# A nanobody against a Lactococcus lactis flavodoxin domain-containing protein

Target sequence: MRTLIAYAGKTGNTAKCARKLAIHLNQVTLVDLNAEVVNPKDFDAVIVASPVYSHKFERSVGSFLKKYQEILQTKPFAAFVTMVEYDSFTKVIKKEIAEPLRKKAVAIANFGGEVNNSTPFN

Starting nanobody: QVQLAESGGGLVQAGGSLRLSCAASGRGVRLMLMGWFRQAPGKERDFVAGITISSGSTYYADSVKGRFTITRDNYKNTLYLQMDSLKPEDTAVYYCKGLVENYRTGRDFVVWGQGTLVTVSS

In silico complex, binder last:
């Protein structure tokens, strides 16, 4: 299963978490959406990740979700954020991920400053 | 360009031990994470163990916890997998995996070794 991890900010906590998740995955491609374009059509499963500041995803991640909403709904989908304001997690997710995609997601999590060892597609 | 070379596979009786080695070589990249995967006949390649290079944090599949130990020798740039209390179900081709960053472009990519066969007889 070819998995895309599309994230923002290769020098931040989100990238560190994405890399740690990648160690557990057989076939994985990591893309920093601030630096590269990628079409999720080319993958079997998609993980999207963003830091959250001021209750918003990075622009590149938000744009990716909007542009590819239809394709993402046809595939196993997961998301994570790195945010310190834990109480706002549900509100941010409802705002930034459209309901059809949010309801179909295998997992949506906040890693804060810590990497979770679980993988969404094991 | 990075290359991974596994060694140390072989035939061993159940309850026995083996130590696998993975030598990493190459230029122009930074090694971020390393790990071991295995592929039994007719199955997908599954995660076994992983280690982060910067922190030394280790991760293990539940099936090998307490029996396998992943370590790394920084001087030799070599990853090890100590496999104790081997069982017939551990029979597989074992692959070394690296997550690397090209330090010119900042892009992350995965590299695989060629594999080393481990056979555990009952």
């Amino acid at each position: 299963m070819r998995t895309l991890i599309a994230y923002a900010g290769k020098t931040g906590n989100t990238a560190k978490c994405a890399r740690k998740l990648a160690i557990h995955l057989n076939q994985v491609t990591l893309v920093d959406l601030n630096a590269e374009v990628v079409n999720p059509k080319d993958f079997d499963a998609v993980i999207v990740a963003s830091p959250v500041y001021s209750h918003k995803f990075e622009r590149s991640v938000g744009s990716f979700l909007k542009k590819y909403q239809e394709i993402l709904q046809t595939k196993p989908f997961a998301a994570f954020v790195t945010m310190v304001e834990y109480d706002s997690f549900t509100k941010v997710i409802k705002k930034e991920i459209a309901e059809p995609l949010r309801k179909k997601a295998v997992a949506i999590a906040n890693f804060g400053g810590e990497v979770n060892n679980s993988t969404p597609f094991n | 360009q990075v290359q991974l070379a596994e060694s140390g596979g072989g035939l061993v009786q159940a309850g026995g031990s083996l130590r696998l080695s993975c030598a990493a070589s190459g230029r122009g990249v930074r090694l971020m994470l390393m790990g071991w995967f295995r592929q039994a006949p007719g199955k997908e390649r599954d995660f076994v163990a992983g280690i982060t290079i910067s922190s030394g944090s280790t991760y293990y599949a539940d099936s090998v916890k307490g029996r396998f130990t992943i370590t790394r020798d920084n001087y030799k740039n070599t990853l090890y997998l100590q496999m104790d209390s081997l069982k017939p179900e551990d029979t597989a081709v074992y692959y070394c995996k690296g997550l690397v960053e090209n330090y010119r472009t900042g892009r992350d990519f995965v590299v695989w070794g060629q594999g080393t066969l481990v056979t555990v007889s009952s």

Numbering is sequential along each chain and follows no antibody scheme. The structures and binding effects described here are all inferred by computation, and none has been observed.

The starting nanobody sits against a target helix and the loop after it. Its Met32, Leu33 and Leu99 pack on target Arg19, with which its Asp108 forms a salt bridge. Leu33 also touches target Ile23, while the binder's Phe37, Phe47 and Tyr59 cover target His24. Binder Lys97 hydrogen-bonds to the target backbone at Ala22 and Leu25, framework Arg45 and Trp112 meet target Asn26, and binder Arg107 pairs with target Glu36.

## Around the target helix

Trial 1. What do M32Q in CDR1 and D108Y in CDR3 do together?

Prediction: They strongly destabilize the complex. Both original residues contact target Arg19, and the variant has no reliable pose. Losing the aspartate's charge may matter, but the replacements cannot be judged separately.

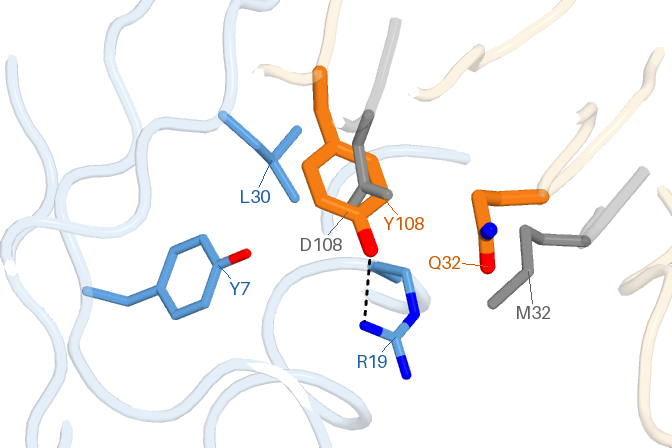
M32Q and D108Y near target Tyr7, Arg19 and Leu30, with old side chains gray, new ones orange and target residues blue. Only one of the repeated predictions is pictured each time, with dashes for its possible hydrogen bonds; a bond that most other predictions lack is treated as absent in the text.

Trial 2. How does T52I in CDR2 fare?

Prediction: It is highly deleterious. Binder Thr52 has no consistent target contact to lose, so the contacts do not explain why the pose becomes uncertain.

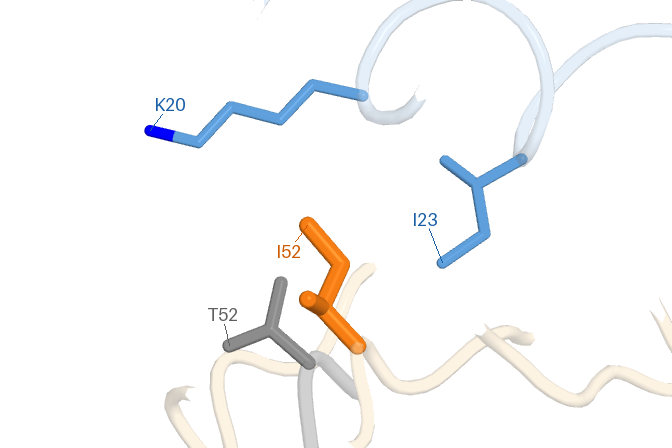
T52I beside target Lys20 and Ile23.

Trial 3. What follows from L33S in CDR1?

Prediction: It far outperforms the start in silico and becomes the running best. Serine keeps leucine's contact with target Ile23 but gives up Arg19. Binder Tyr59 now packs on Ile23, Lys97 bonds to its backbone, and Leu99 reaches target Ala22, though binder Arg45 stops packing on target Asn26. The smaller side chain probably lets the helix settle closer.

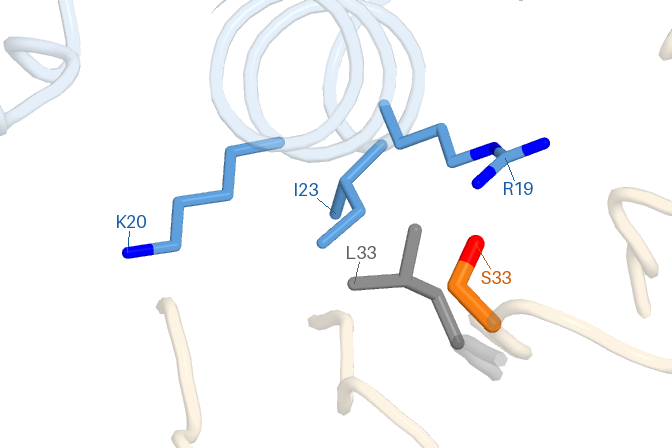
L33S beside target Arg19, Lys20 and Ile23.

Trial 4. What about G50L in CDR2 with V110P in CDR3?

Prediction: Binding is much weaker. Binder Gly50 only grazes target Ile23, as Val110 does target Asn26 and Val28, and the variant finds no convincing placement. Leucine may crowd the helix, or proline may distort CDR3.

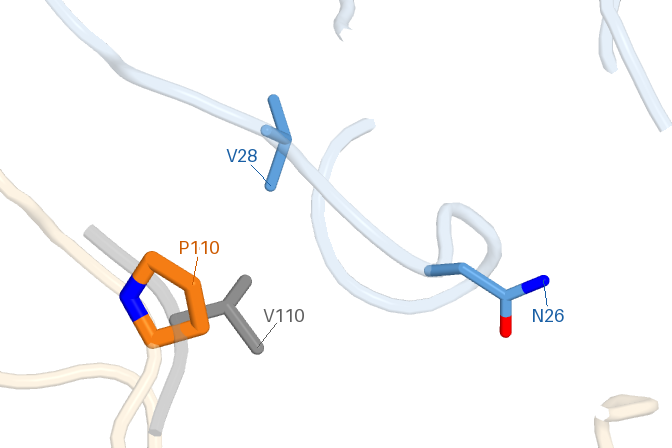
V110P beside target Asn26 and Val28.

Trial 5. How does the complex respond to Y59H in CDR2 and L99I in CDR3?

Prediction: It is greatly destabilized. Histidine keeps tyrosine's contact with target His24 but loses Ile23, which Ile99 picks up while retaining Arg19 and Ala22. The nanobody shifts and makes some new contacts, but loses the bond from its Lys97 to the target Ile23 backbone, the salt bridge from its Glu101 to target Lys10, and the packing of its Arg107 on target Val31. The new contacts apparently do not compensate.

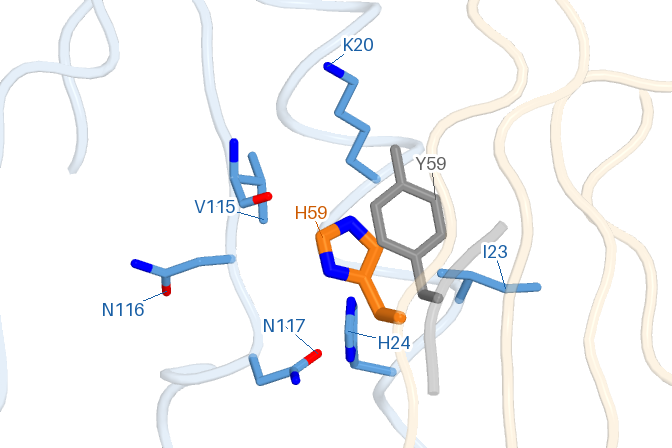
Y59H with target Lys20, Ile23, His24 and Asn117 among the surrounding residues.

## The target strand and the far side of the helix

Trial 6. What happens with R107V and V110T, both in CDR3?

Prediction: The pair binds more tightly and joins L33S in the running best. Val107 keeps arginine's packing on target Val31 but drops the salt bridge to Glu36. Where Val110 made only glancing contact, threonine packs on target Gln27 and hydrogen-bonds to the Val28 backbone, including a main-chain pairing. Binder Trp112 also gains a bond to target Gln27. Threonine resembles valine in shape but adds a hydroxyl, which suits a strand edge, although either replacement could supply the gain.

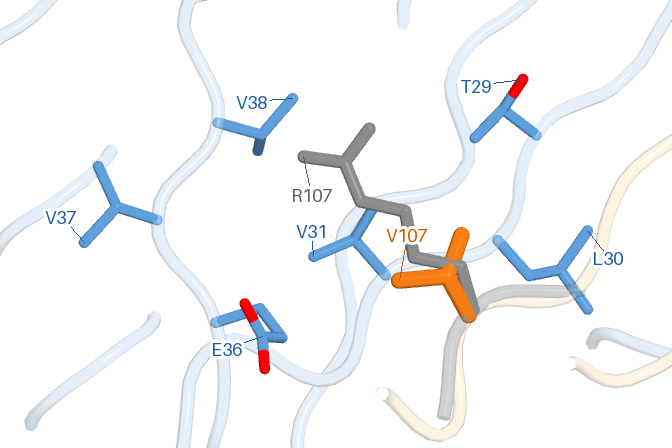
R107V beside target Thr29, Leu30, Val31 and Glu36.

Trial 7. What is the effect of Y59R in CDR2 with V107I in CDR3?

Prediction: It is severely deleterious. Binder Tyr59 covers target Ile23 and His24, and Val107 rests on target Val31, whereas the variant has no dependable pose. Trading a flat ring for a flexible, charged chain is a plausible cause, but isoleucine may contribute.

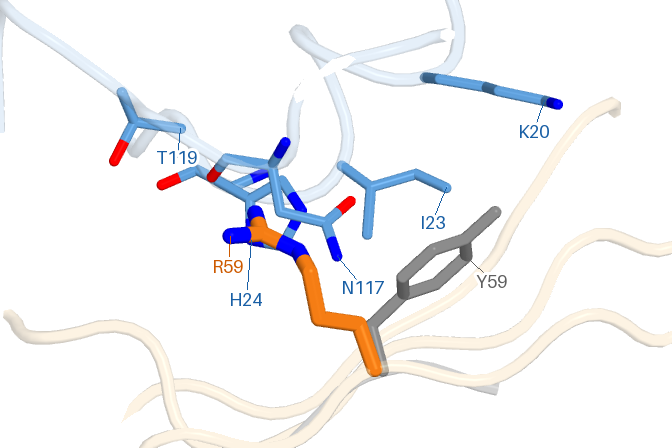
Y59R laid onto the earlier pose, near target Lys20, Ile23 and His24.

## The end of the helix

Trial 8. How do S33T in CDR1 and K97A in CDR3 compare with the running best?

Prediction: They underperform badly in silico. No trustworthy pose emerges. Alanine cannot make lysine's hydrogen bonds to the target backbone at Ala22 and Leu25, and threonine adds bulk where serine meets target Ile23.

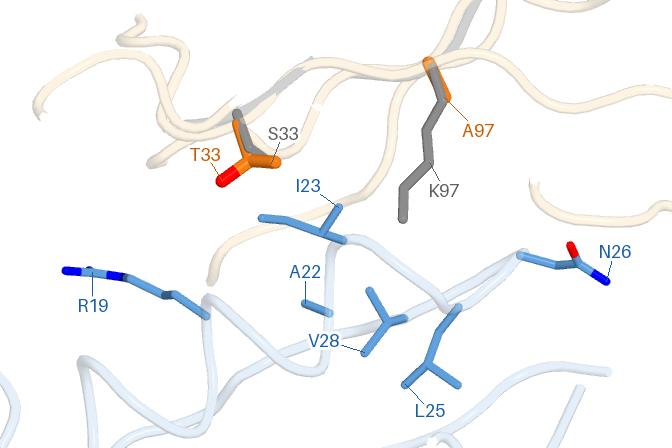
S33T and K97A laid onto the earlier pose, near target Ala22, Ile23 and Leu25.

Trial 9. And M32E in CDR1 with K97I?

Prediction: The complex is markedly destabilized. Its pose is unresolved. Glutamate could in principle pair with target Arg19, where methionine packs, but isoleucine offers no side-chain donor to the carbonyls that binder Lys97 holds.

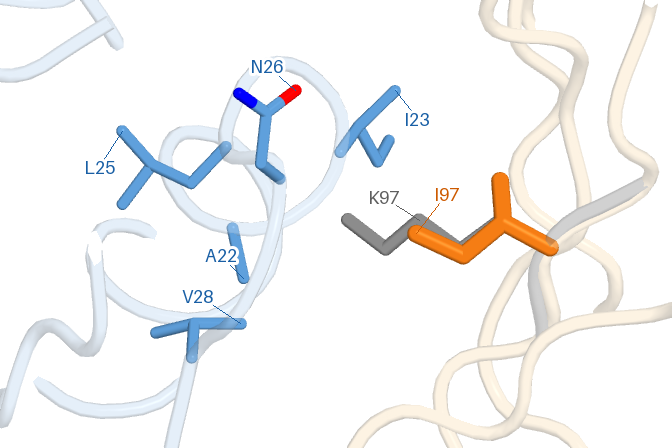
K97I laid onto the earlier pose, near target Ala22, Ile23 and Leu25.

Trial 10. What comes of S33I with K97Q?

Prediction: This variant binds far more weakly. Again the placement is uncertain. Isoleucine restores bulk beside target Ile23, and glutamine can donate hydrogen bonds but lacks lysine's charge. A helix's C-terminal end exposes carbonyls that favor a positive group, which fits all the Lys97 results, though each includes a second replacement.

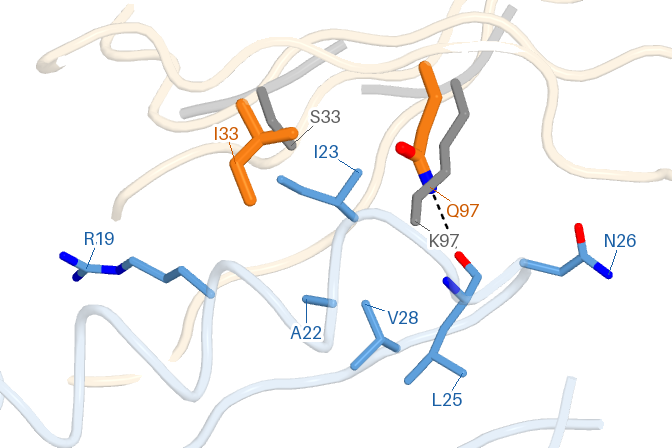
S33I and K97Q near target Arg19, Ala22, Ile23 and Leu25.

## CDR2 and CDR3 across helix and strand

Trial 11. Where do T52K in CDR2 and V107A in CDR3 leave the design?

Prediction: It underperforms by a wide margin in silico. Binder Thr52 brushes target Ile23 and Val107 packs on target Val31, but the variant cannot be placed reliably. Lysine may be repelled by the helix's positive residues, and alanine offers less packing surface.

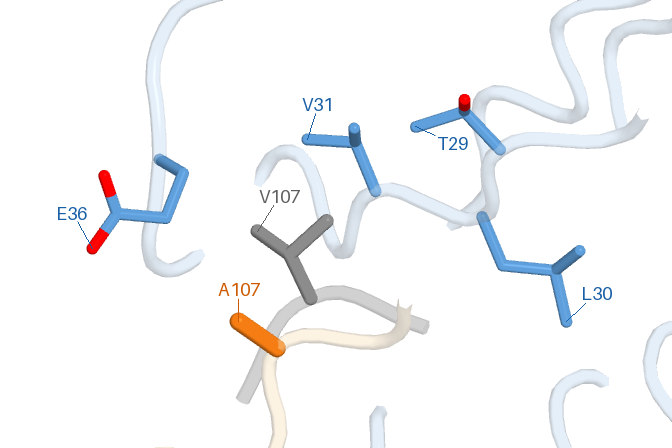
V107A laid onto the earlier pose, near target Leu30, Val31 and Glu36.

Trial 12. What do Y59V in CDR2 and D108W in CDR3 bring?

Prediction: They are strongly deleterious. No credible pose remains. Binder Asp108 by now packs on target Leu30 and pairs with its backbone, besides bridging to Arg19. Tryptophan is bulky and uncharged, while valine removes the ring covering target Ile23 and His24. Either could be responsible.

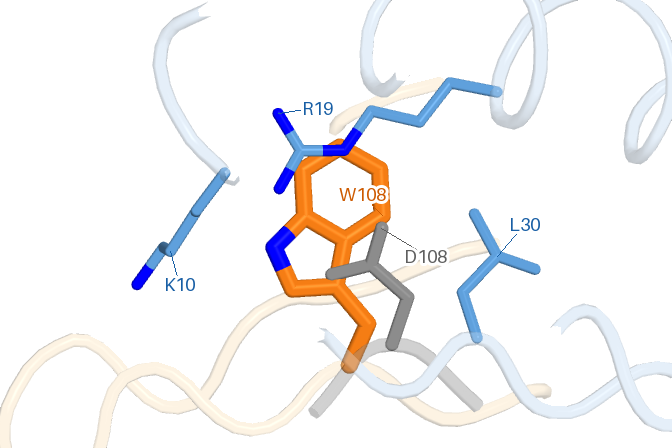
D108W laid onto the earlier pose, near target Lys10, Arg19 and Leu30.

Trial 13. How about D108M and T110P within CDR3?

Prediction: Binding is weaker. Methionine keeps the target Leu30 contacts and packs on Arg19, but forms no salt bridge. Proline, with neither a backbone NH nor a hydroxyl, loses threonine's bonds to target Val28. The links from binder Glu101 to target Lys10 and from binder Trp112 to target Gln27 also disappear.

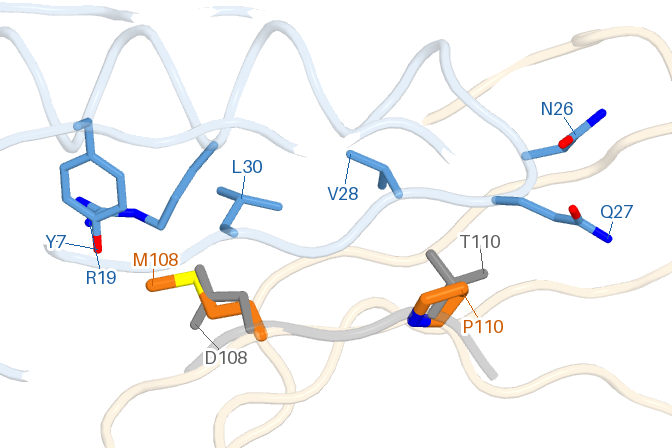
D108M and T110P near target Arg19, Gln27, Val28 and Leu30.

Trial 14. What is the result of E101Q and F109Y in CDR3?

Prediction: The pair is about neutral and is not carried forward. Glutamine gives up glutamate's salt bridges to target Lys10 and Arg19, while tyrosine, like phenylalanine, only skims target Val28. Those bridges seem dispensable, unless tyrosine offsets their loss.

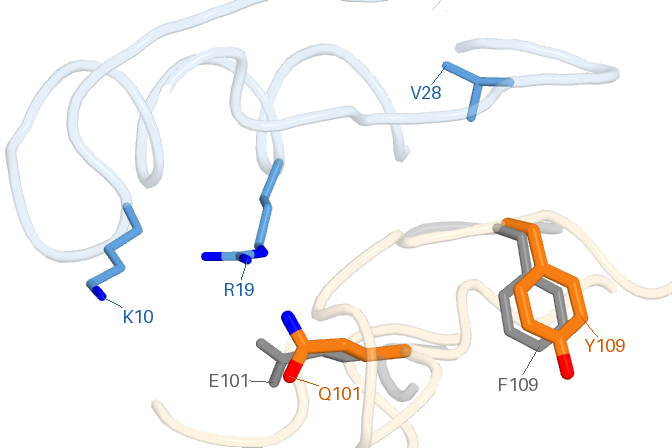
E101Q and F109Y near target Lys10, Arg19 and Val28.

Trial 15. How do G106V and V107R in CDR3 perform?

Prediction: They destabilize the complex. Val106 packs on target Lys10, which glycine hardly reaches. Arg107 keeps target Val31, regains the Glu36 salt bridge and bonds to the Val37 backbone. These added contacts do not explain the decline, though replacing glycine may strain the loop.

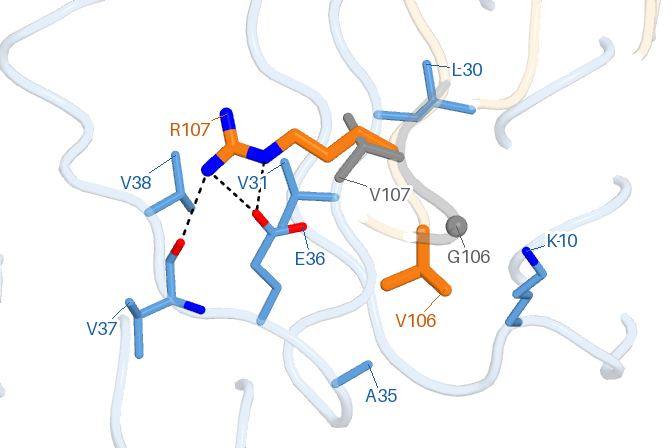
G106V and V107R near target Lys10, Val31, Glu36 and Val37.

Trial 16. What happens when T52I in CDR2 accompanies D108E in CDR3?

Prediction: The pair is beneficial and enters the running best. Isoleucine packs on target Arg19 and Ile23, where threonine only grazed Ile23. Glutamate keeps aspartate's salt bridge and target Leu30 contacts, and its longer chain adds packing on Arg19. T52I alone was highly deleterious in trial 2, so either its effect depends on surrounding residues, such as binder Ser33, or glutamate outweighs it.

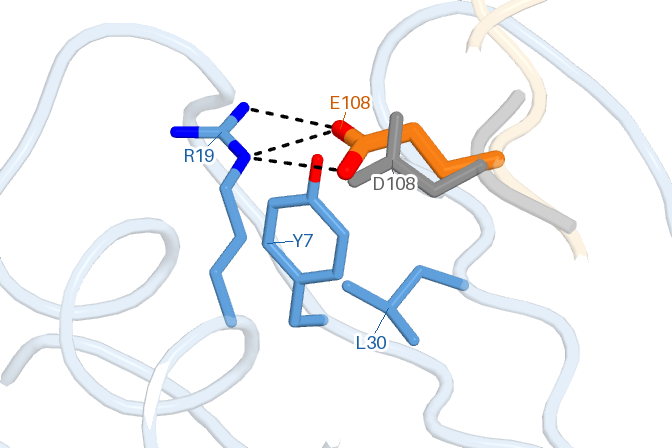
D108E beside target Tyr7, Arg19 and Leu30.

## The whole interface

The overall best carries L33S, T52I, R107V, D108E and V110T. It is predicted to bind far more tightly than the start, with a confidently modelled interface.

Final nanobody: QVQLAESGGGLVQAGGSLRLSCAASGRGVRLMSMGWFRQAPGKERDFVAGIIISSGSTYYADSVKGRFTITRDNYKNTLYLQMDSLKPEDTAVYYCKGLVENYRTGVEFTVWGQGTLVTVSS

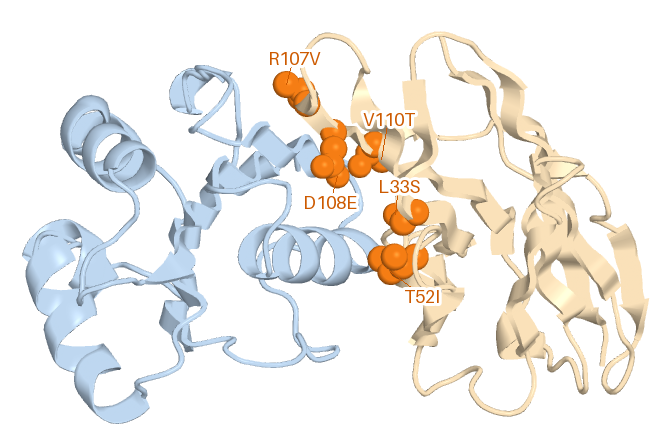
The final complex, with the target pale blue, the binder pale orange and side chains that differ from the start as orange spheres.

Against the target helix, the predictions favor a small serine at binder position 33, the only beneficial replacement tested alone. They also favor keeping Lys97 at the helix-end carbonyls and Tyr59 on target Ile23, alongside the untested framework contacts of Phe37 and Phe47. Isoleucine at 52 appears to suit the helix only in some backgrounds.

Along the target strand, they favor an acidic residue at binder position 108 that reaches target Arg19 while pairing with Leu30, threonine at 110 for the Val28 backbone, and valine at 107 on Val31. They weigh against proline at 110, uncharged residues at 97 or 108, and extra bulk at 33 or 50, though most of that evidence comes from paired replacements. Salt bridges to target Lys10 and Glu36 appear optional.